Client: My target is SpaK, a type III secretion system chaperone. Its sequence is: MQYIDIATLVKDALLSGGCAADMIGDLDSHSTIALDFNWSPTIYVGRRDDDIWLWSRLCEYHENSVDLHAASLLKEMMKKLSWVRNDHLCFNEDQGYLELRGLVALSALEDGEKFREALEGFLERADTFRALLK

The starting design is a 94-residue minibinder: MEEKELKKALKEFLKEAEELLKKEGEEPLIKLKFKKGDFYFQAAMKGGQAIIIELPPKKEDSVQRIKILPGEKITPEELKEDIEKFFGIKIEKN

Predicted starting complex, target first:
Amino acid sequence: MQYIDIATLVKDALLSGGCAADMIGDLDSHSTIALDFNWSPTIYVGRRDDDIWLWSRLCEYHENSVDLHAASLLKEMMKKLSWVRNDHLCFNEDQGYLELRGLVALSALEDGEKFREALEGFLERADTFRALLK
Amino acid sequence: MEEKELKKALKEFLKEAEELLKKEGEEPLIKLKFKKGDFYFQAAMKGGQAIIIELPPKKEDSVQRIKILPGEKITPEELKEDIEKFFGIKIEKN
Repeated sequence: MQYIDIATLVKDALLSGGCAADMIGDLDSHSTIALDFNWSPTIYVGRRDDDIWLWSRLCEYHENSVDLHAASLLKEMMKKLSWVRNDHLCFNEDQGYLELRGLVALSALEDGEKFREALEGFLERADTFRALLK
Repeated sequence: MEEKELKKALKEFLKEAEELLKKEGEEPLIKLKFKKGDFYFQAAMKGGQAIIIELPPKKEDSVQRIKILPGEKITPEELKEDIEKFFGIKIEKN
């Protein structure tokens, strides 16, 4: 059973994206990491058992908005993503928020470049779904 | 955490960063580490890029936050706004 250090994984993804190594400070290996962005939802990176999960709160959950956009949401969710285990992200409702969640594929955990691509892909999907829900 | 102490530290970081952003040529690494009680954060800026890392106090499944500010050509105003949004505060201007 391989222990996956999410701090190292995120650090390597940042390095792969061009962040200078001496800018990256200490990261805690055991805490969930929130990646905050200016234009996009926060991405949370968390470990559960041996699995690495990504998730974002897209917006407040409003049944009428989901109903209005249901066909668009379903069609976008049907798109296959190689960096997600079993190809697909999922929606969840939690504490009044609509969440986008994804179980990261083992292949996307192989190195920092693969994980960076997964993070970028998740960010693009989160932005797309949030835009559909406005 | 003492919001007044945080604002003072951030004002100093922003002032240093503003001077650096106005210079042409190679820019040095600017780092700030702030710790008061259980509150801790790091900020760094190099070549127009900045990173803020906030390490939470140990409790209830702590979440550490990382903000990567836009790449090249960030303005002092944009940097200030990003920092204010990250910490949820307002820093007195100028």

Where does it sit?

Consultant: The binder's fourth strand pairs with the target strand running from Thr32 to Asp36, while its sheet covers the target's hydrophobic Met23 and Leu27, amid several aspartates. All structures and changes in binding here are computed, not measured.

Client: What does Ile53Leu do in the binder?

Consultant: Ile53, in strand 3, rests against target Gly25 and Leu27. The variant is a poorer predicted binder. It cannot be placed reliably on the target, but isoleucine's branching may suit this strand and patch better than leucine's.

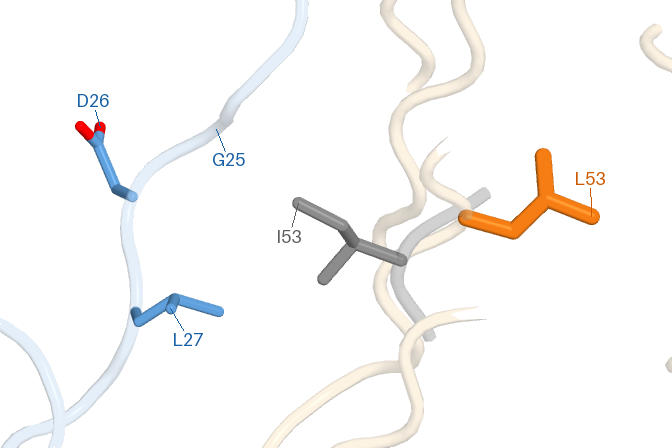
Ile53Leu beside target Gly25, Asp26 and Leu27, with the old side chain gray, the new one orange and target residues blue. Throughout, dashed lines are the polar contacts of just the one model drawn; the text follows the consensus of the predictions, so the two can differ.

Client: And Ser62Gly?

Consultant: Ser62, in the loop before strand 4, grazes target Ser31 and Thr32. Computed binding goes down. No dependable bound structure emerges; glycine may loosen the approach to the pairing strand.

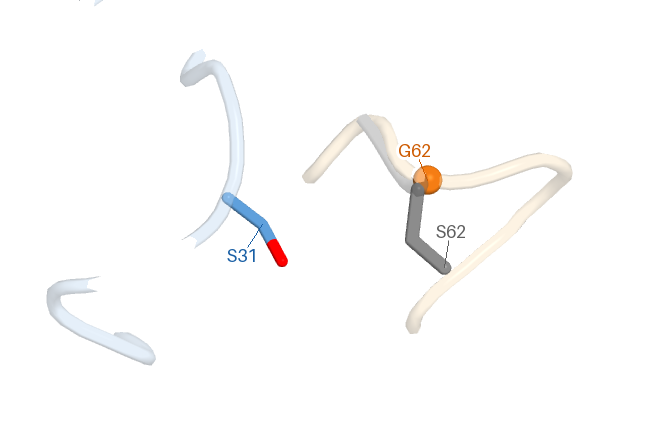
Ser62Gly near target Ser31.

Client: What about Lys31Glu/Tyr40Arg/Ala44Met/Gln64Glu?

Consultant: Lys31 and Tyr40 skim target Asp22 and Asp26, respectively, and Ala44 meets target Met23. Gln64 pairs with the target strand and hydrogen-bonds to the backbone of target Asp28. Predicted affinity falls sharply. The binding mode is uncertain, though two new glutamates near an acidic surface could be repelled.

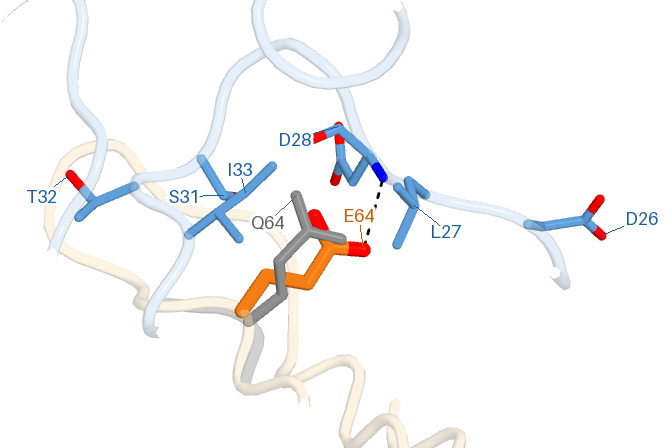
Gln64Glu with target residues including Asp26, Asp28 and Ile33.

Client: How does Lys33Tyr/Met45Phe/Lys46Leu/Ile68Lys fare?

Consultant: Lys33 and Met45 lightly touch target Asp26 and Met23, respectively. Lys46 forms a salt bridge with target Asp22, and Ile68 contacts target Leu14. This is a large predicted loss, with no reliable placement. Removing the bridge and putting a charge against leucine are plausible causes, though neither is isolated.

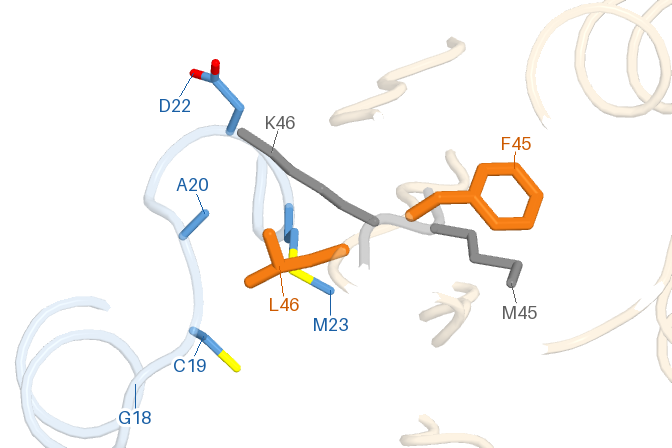
Lys46Leu and Met45Phe near target Ala20, Asp22 and Met23.

Client: What of Ile68Val alone?

Consultant: Ile68 reaches from strand 4 to target Leu14. The mutation is predicted to be deleterious. Its contacts are uncertain, but valine is one carbon smaller and may fill that hydrophobic space less well.

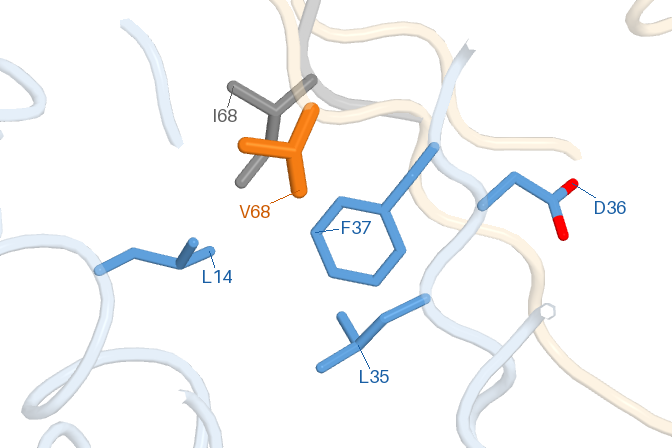
Ile68Val beside target Leu14, Leu35 and Phe37.

Client: And Phe41Tyr?

Consultant: Phe41, in strand 2, has no lasting contact with the target. Predicted affinity rises, making this the best design so far. Tyrosine has no lasting contact either, but other residues shift. Binder Lys31 gains a hydrogen bond to the backbone of target Asp22, Gln64 meets target Ser31, and Ile68 pairs backbones with target Asp36, while Gln42 loses its bond to target Asp26. The effect seems indirect, and the contacts do not explain how the added hydroxyl causes it.

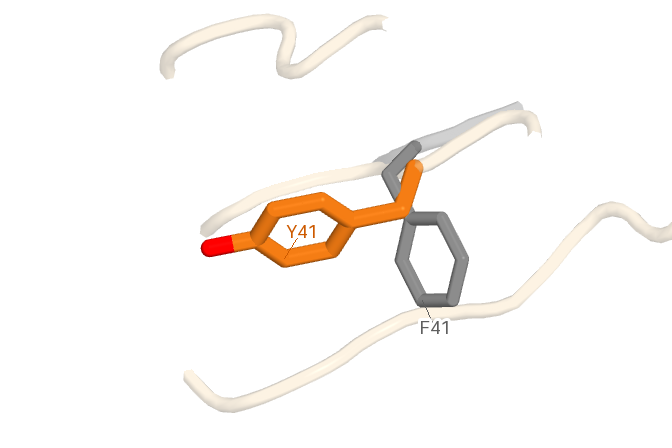
Phe41Tyr, with no target residue close enough to draw.

Client: With Tyr41 carried forward, what does Ser62Lys do?

Consultant: Ser62 still only brushes target Ser31 and Thr32. The result is a predicted loss. Lysine makes the same faint contacts, so they offer no explanation.

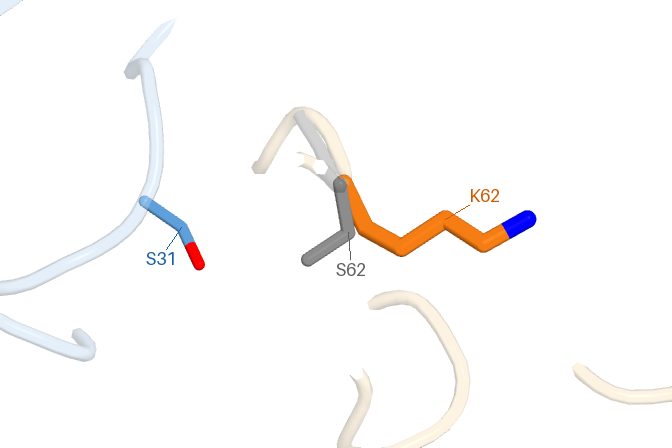
Ser62Lys near target Ser31.

Client: What happens with Tyr41Phe/Ala44Asn/Ala50Lys?

Consultant: Tyr41 lies off the interface, Ala44 sits against target Met23, and Ala50 just reaches that methionine. Computed binding goes down steeply, leaving no trustworthy bound structure. The reversion undoes the earlier gain, and polar groups beside the methionine may add to the cost.

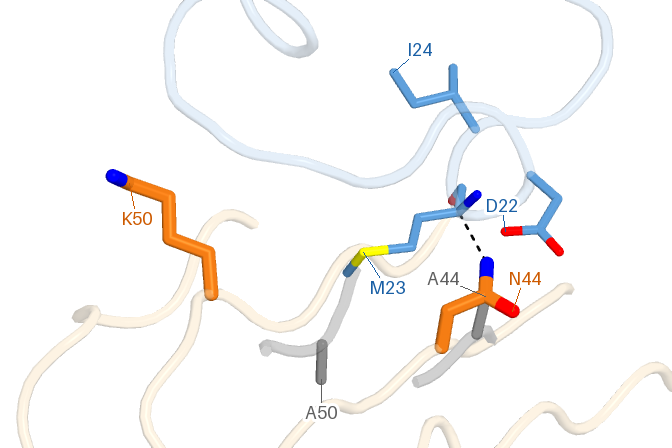
Ala44Asn and Ala50Lys near target Asp22, Met23 and Ile24.

Client: And Leu29Phe/Ser62Ile/Phe86Tyr?

Consultant: Loop residue Leu29 leans on target Asp22 and Met23. Ser62 skims target Ser31 and Thr32, and Phe86, in helix 2, skims target Asp36. The variant is a much poorer predicted binder. Its position is unresolved; added bulk might crowd the interface, but no single mutation can be blamed.

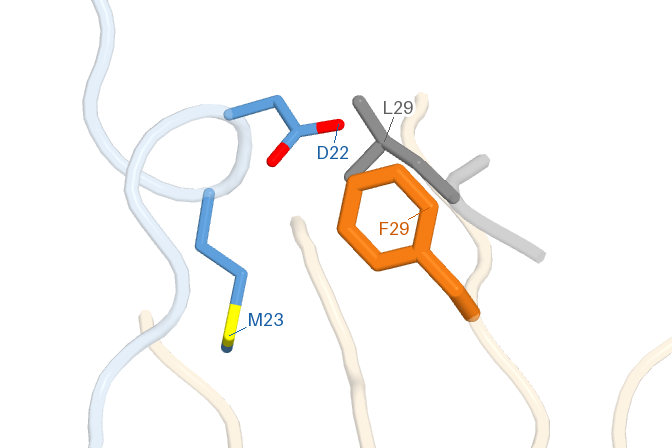
Leu29Phe beside target Asp22 and Met23.

Client: How about Lys46Pro/Ile68Thr/Asp82Gly?

Consultant: Lys46 contacts target Ala20 and Met23 and bridges to Asp22. Ile68 meets target Leu14 and Asp36, while Asp82 grazes target Asn38. Predicted affinity falls a long way, and no convincing complex emerges. Proline in a strand and glycine in a helix may destabilize the fold, and threonine offers less hydrophobic surface.

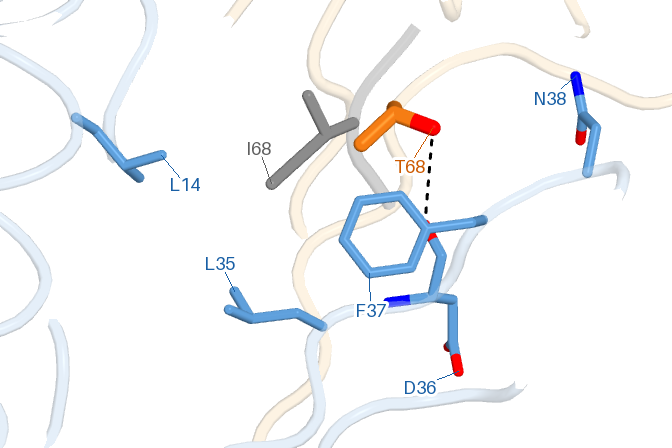
Ile68Thr with target Leu14 and Leu35 through Asn38.

Client: What does Pro28Thr/Ile66Leu/Pro70Trp/Asp82Glu do?

Consultant: Pro28 is in a loop without steady target contact. Ile66, in strand 4, nestles against target Leu27, Ile33 and Leu35, while Pro70 and Asp82 lightly touch target Asn38. Computed binding goes up, and all four mutations join the best design so far.

Thr28 stays off the interface. Leu66 keeps the strand pairing and contact with target Leu27 and Leu35, but loses Ile33. Trp70 lies against target Leu14 and Gly17, hydrogen-bonds to that glycine's backbone, and bonds through its own backbone to target Asn38. Glu82 touches and hydrogen-bonds to target Trp39. Binder Lys67 and Ile68 now bond to the backbone of target Asn38. The gain probably comes from extending the interface, though the credit cannot be divided.

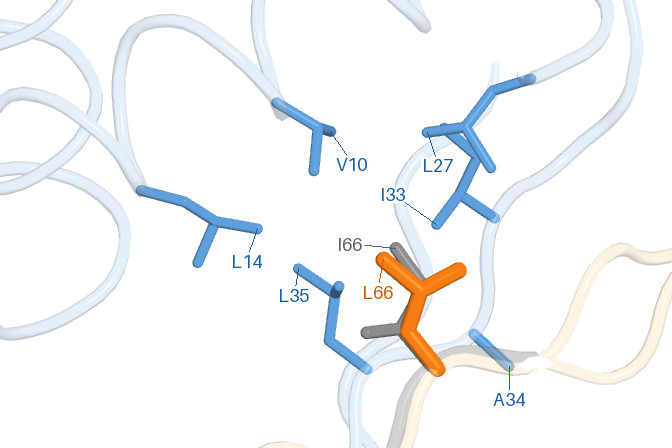
Ile66Leu among target residues including Leu27, Ile33 and Leu35.

Client: From there, what about Ala44Leu/Leu66Tyr/Glu82Tyr?

Consultant: Ala44 meets target Met23, Leu66 meets target Leu27 and Leu35, and Glu82 bonds to target Trp39. The combination is predicted to be strongly deleterious. Leu44 retains the methionine contact, and Tyr66 additionally reaches target Leu14 and the backbone of Gly25. Tyr82 touches the tryptophan without a hydrogen bond. Binder Ser62 gains a backbone bond, but Lys31, Gln64 and Lys67 lose bonds to the backbones of target Asp22, Ser31 and Asn38. The larger side chains may push the sheet out of its close fit.

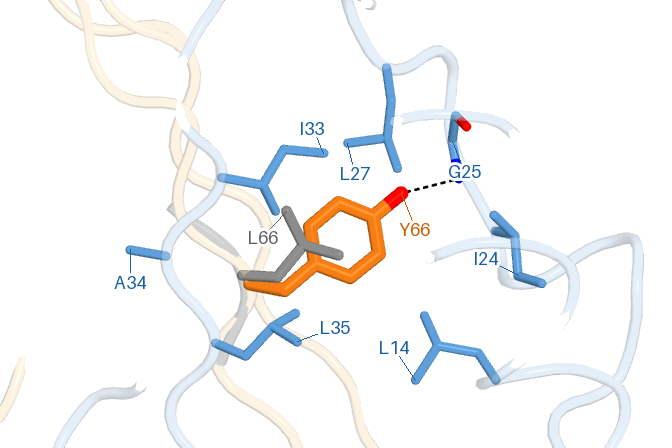
Leu66Tyr with target residues including Leu14, Gly25, Leu27 and Leu35.

Client: And Ser62Ala?

Consultant: In the best design so far, Ser62 hydrogen-bonds to target Ser31. The mutation is predicted to be about neutral and is not kept. Alanine merely brushes target Ser31 and Thr32, suggesting that the bond contributes little.

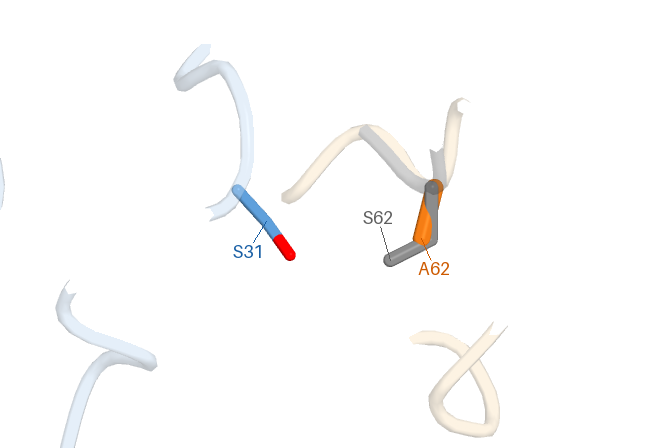
Ser62Ala near target Ser31.

Client: What comes of Met45Phe/Leu55Val/Glu77Lys?

Consultant: Met45, in strand 2, grazes target Met23, and Leu55, in strand 3, grazes target Asp26 and Leu27. Glu77, in helix 2, has no persistent target contact. This variant is a better predicted binder and becomes the best design so far.

Phe45 remains marginal, Val55 skims target Asp26 and Asp28, and Lys77 stays clear. Binder Leu66 picks up target Ile33, while Ser62 loses its bond to target Ser31. These contacts explain little. Strand-favoring residues may steady the sheet, or the added positive charge may suit the acidic target.

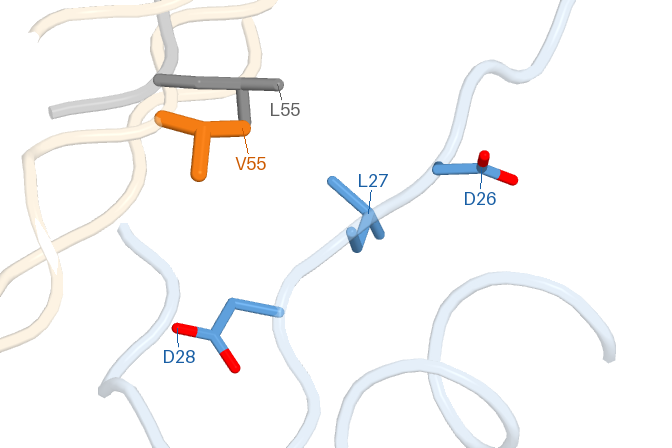
Leu55Val beside target Asp26, Leu27 and Asp28.

Client: With those three retained, what about Ala50Pro/Ser62Asp/Trp70Ile?

Consultant: Ala50 just reaches target Met23, Ser62 now pairs backbones with target Thr32, and Trp70 covers target Gly17 and Gly18. The predicted loss is large, and the bound arrangement is unclear. Proline may disrupt strand 3, aspartate adds charge near an acidic region, and isoleucine lacks a broad ring to lay over the glycines.

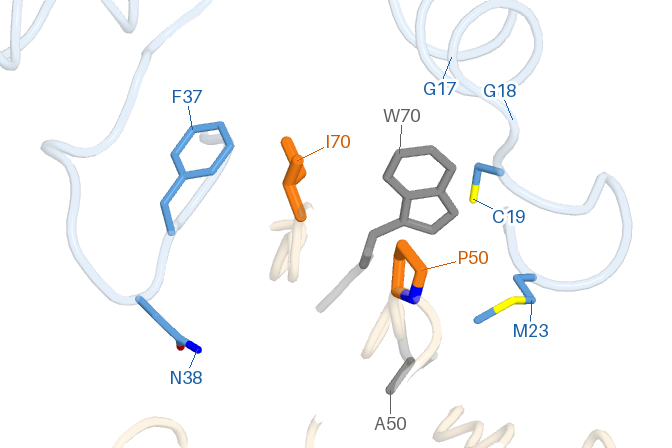
Trp70Ile and Ala50Pro with target residues including Gly17, Gly18, Met23 and Asn38.

Client: How does Gln64Thr/Leu66Pro/Lys67Met/Glu78Gln do?

Consultant: Gln64 bonds to the backbones of target Asp28 and Ser31, and Leu66 pairs with target Ala34 and Asp36. Lys67 bonds to the backbone of target Asn38, and Glu78 touches target Trp39. Computed binding goes down greatly.

Thr64 keeps its strand pairing but loses glutamine's loop bonds. Pro66, lacking an amide hydrogen, loses the bond to target Ala34, and also its contact with target Leu27. Met67 loses lysine's hydrogen bond, and Gln78 leaves the tryptophan. A salt bridge from binder Arg65 to target Asp36 apparently cannot offset this damage along strand 4.

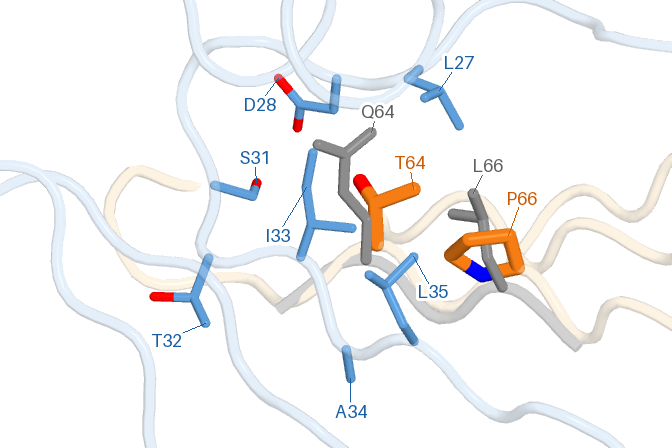
Gln64Thr and Leu66Pro with target Leu27, Asp28 and Ser31 through Leu35.

Client: And Leu29Tyr/Gln42Arg/Ile53Thr/Arg65Glu?

Consultant: Leu29 contacts target Asp22 and Met23, and Gln42 bonds to that methionine's backbone. Ile53 covers target Gly25 and Leu27, while Arg65 skims target Ala34. Predicted affinity falls markedly.

Arg42 adds a bond to the backbone of target Asp22, but binder Lys31 and Lys46 lose their hydrogen bond and salt bridge to that residue. Tyr29 loses target Met23, Thr53 scarcely reaches target Leu27, and Glu65 sits close to target Asp36. Lost hydrophobic contact and like-charge repulsion probably both contribute.

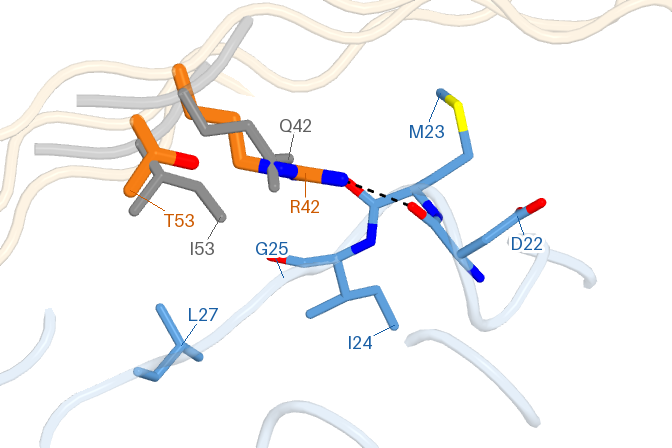
Gln42Arg and Ile53Thr near target Asp22, Met23, Gly25 and Leu27.

Client: Which design is best overall?

Consultant: The one carrying Pro28Thr/Phe41Tyr/Met45Phe/Leu55Val/Ile66Leu/Pro70Trp/Glu77Lys/Asp82Glu. It is a far better predicted binder than the start, with a confidently modelled interface. Its sequence is: MEEKELKKALKEFLKEAEELLKKEGEETLIKLKFKKGDFYYQAAFKGGQAIIIEVPPKKEDSVQRLKILWGEKITPKELKEEIEKFFGIKIEKN

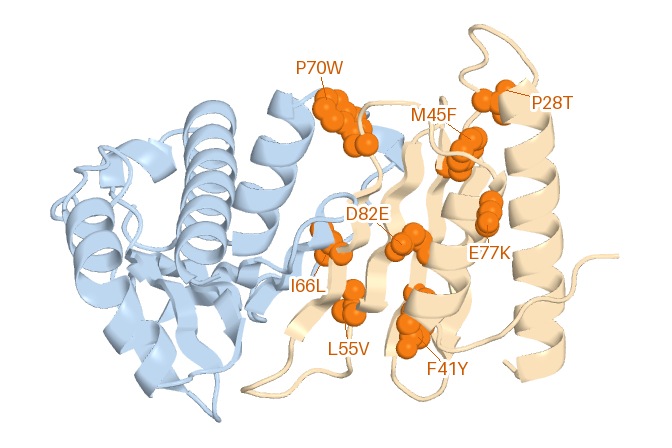
The whole final complex, with the target pale blue, the binder pale orange and side chains that differ from the start as orange spheres.

Client: So what does this target want from a binder?

Consultant: The predictions favor an unbroken strand, with binder positions 62, 64, 66 and 68 pairing with the backbone of target Thr32, Ala34, Asp36 and Asn38. Along it, they favor serine or alanine at 62, a glutamine at 64 that reaches the target's loop backbone, and aliphatic side chains at 66 and 68. Leu66 fits target Leu27, Ile33 and Leu35, and Ile68 fits target Leu14 and Phe37.

On the neighboring surface, they favor binder Leu29, a small Ala44 and Ile51 around target Met23, Ile53 against target Leu27, and lysines at 31 and 46 beside target Asp22. Trp70 over the target's glycines and contact between helix 2 and target Trp39 extend the interface, though both arrive within a group of mutations. Positions off the interface can matter too, as Tyr41 shows.

Even Ile53Leu and Ile68Val lower predicted affinity, as does glycine or lysine at binder position 62. The combined variants suggest, less directly, avoiding prolines in strands, polar or oversized side chains at the hydrophobic contacts, and new negative charges near the target's aspartates.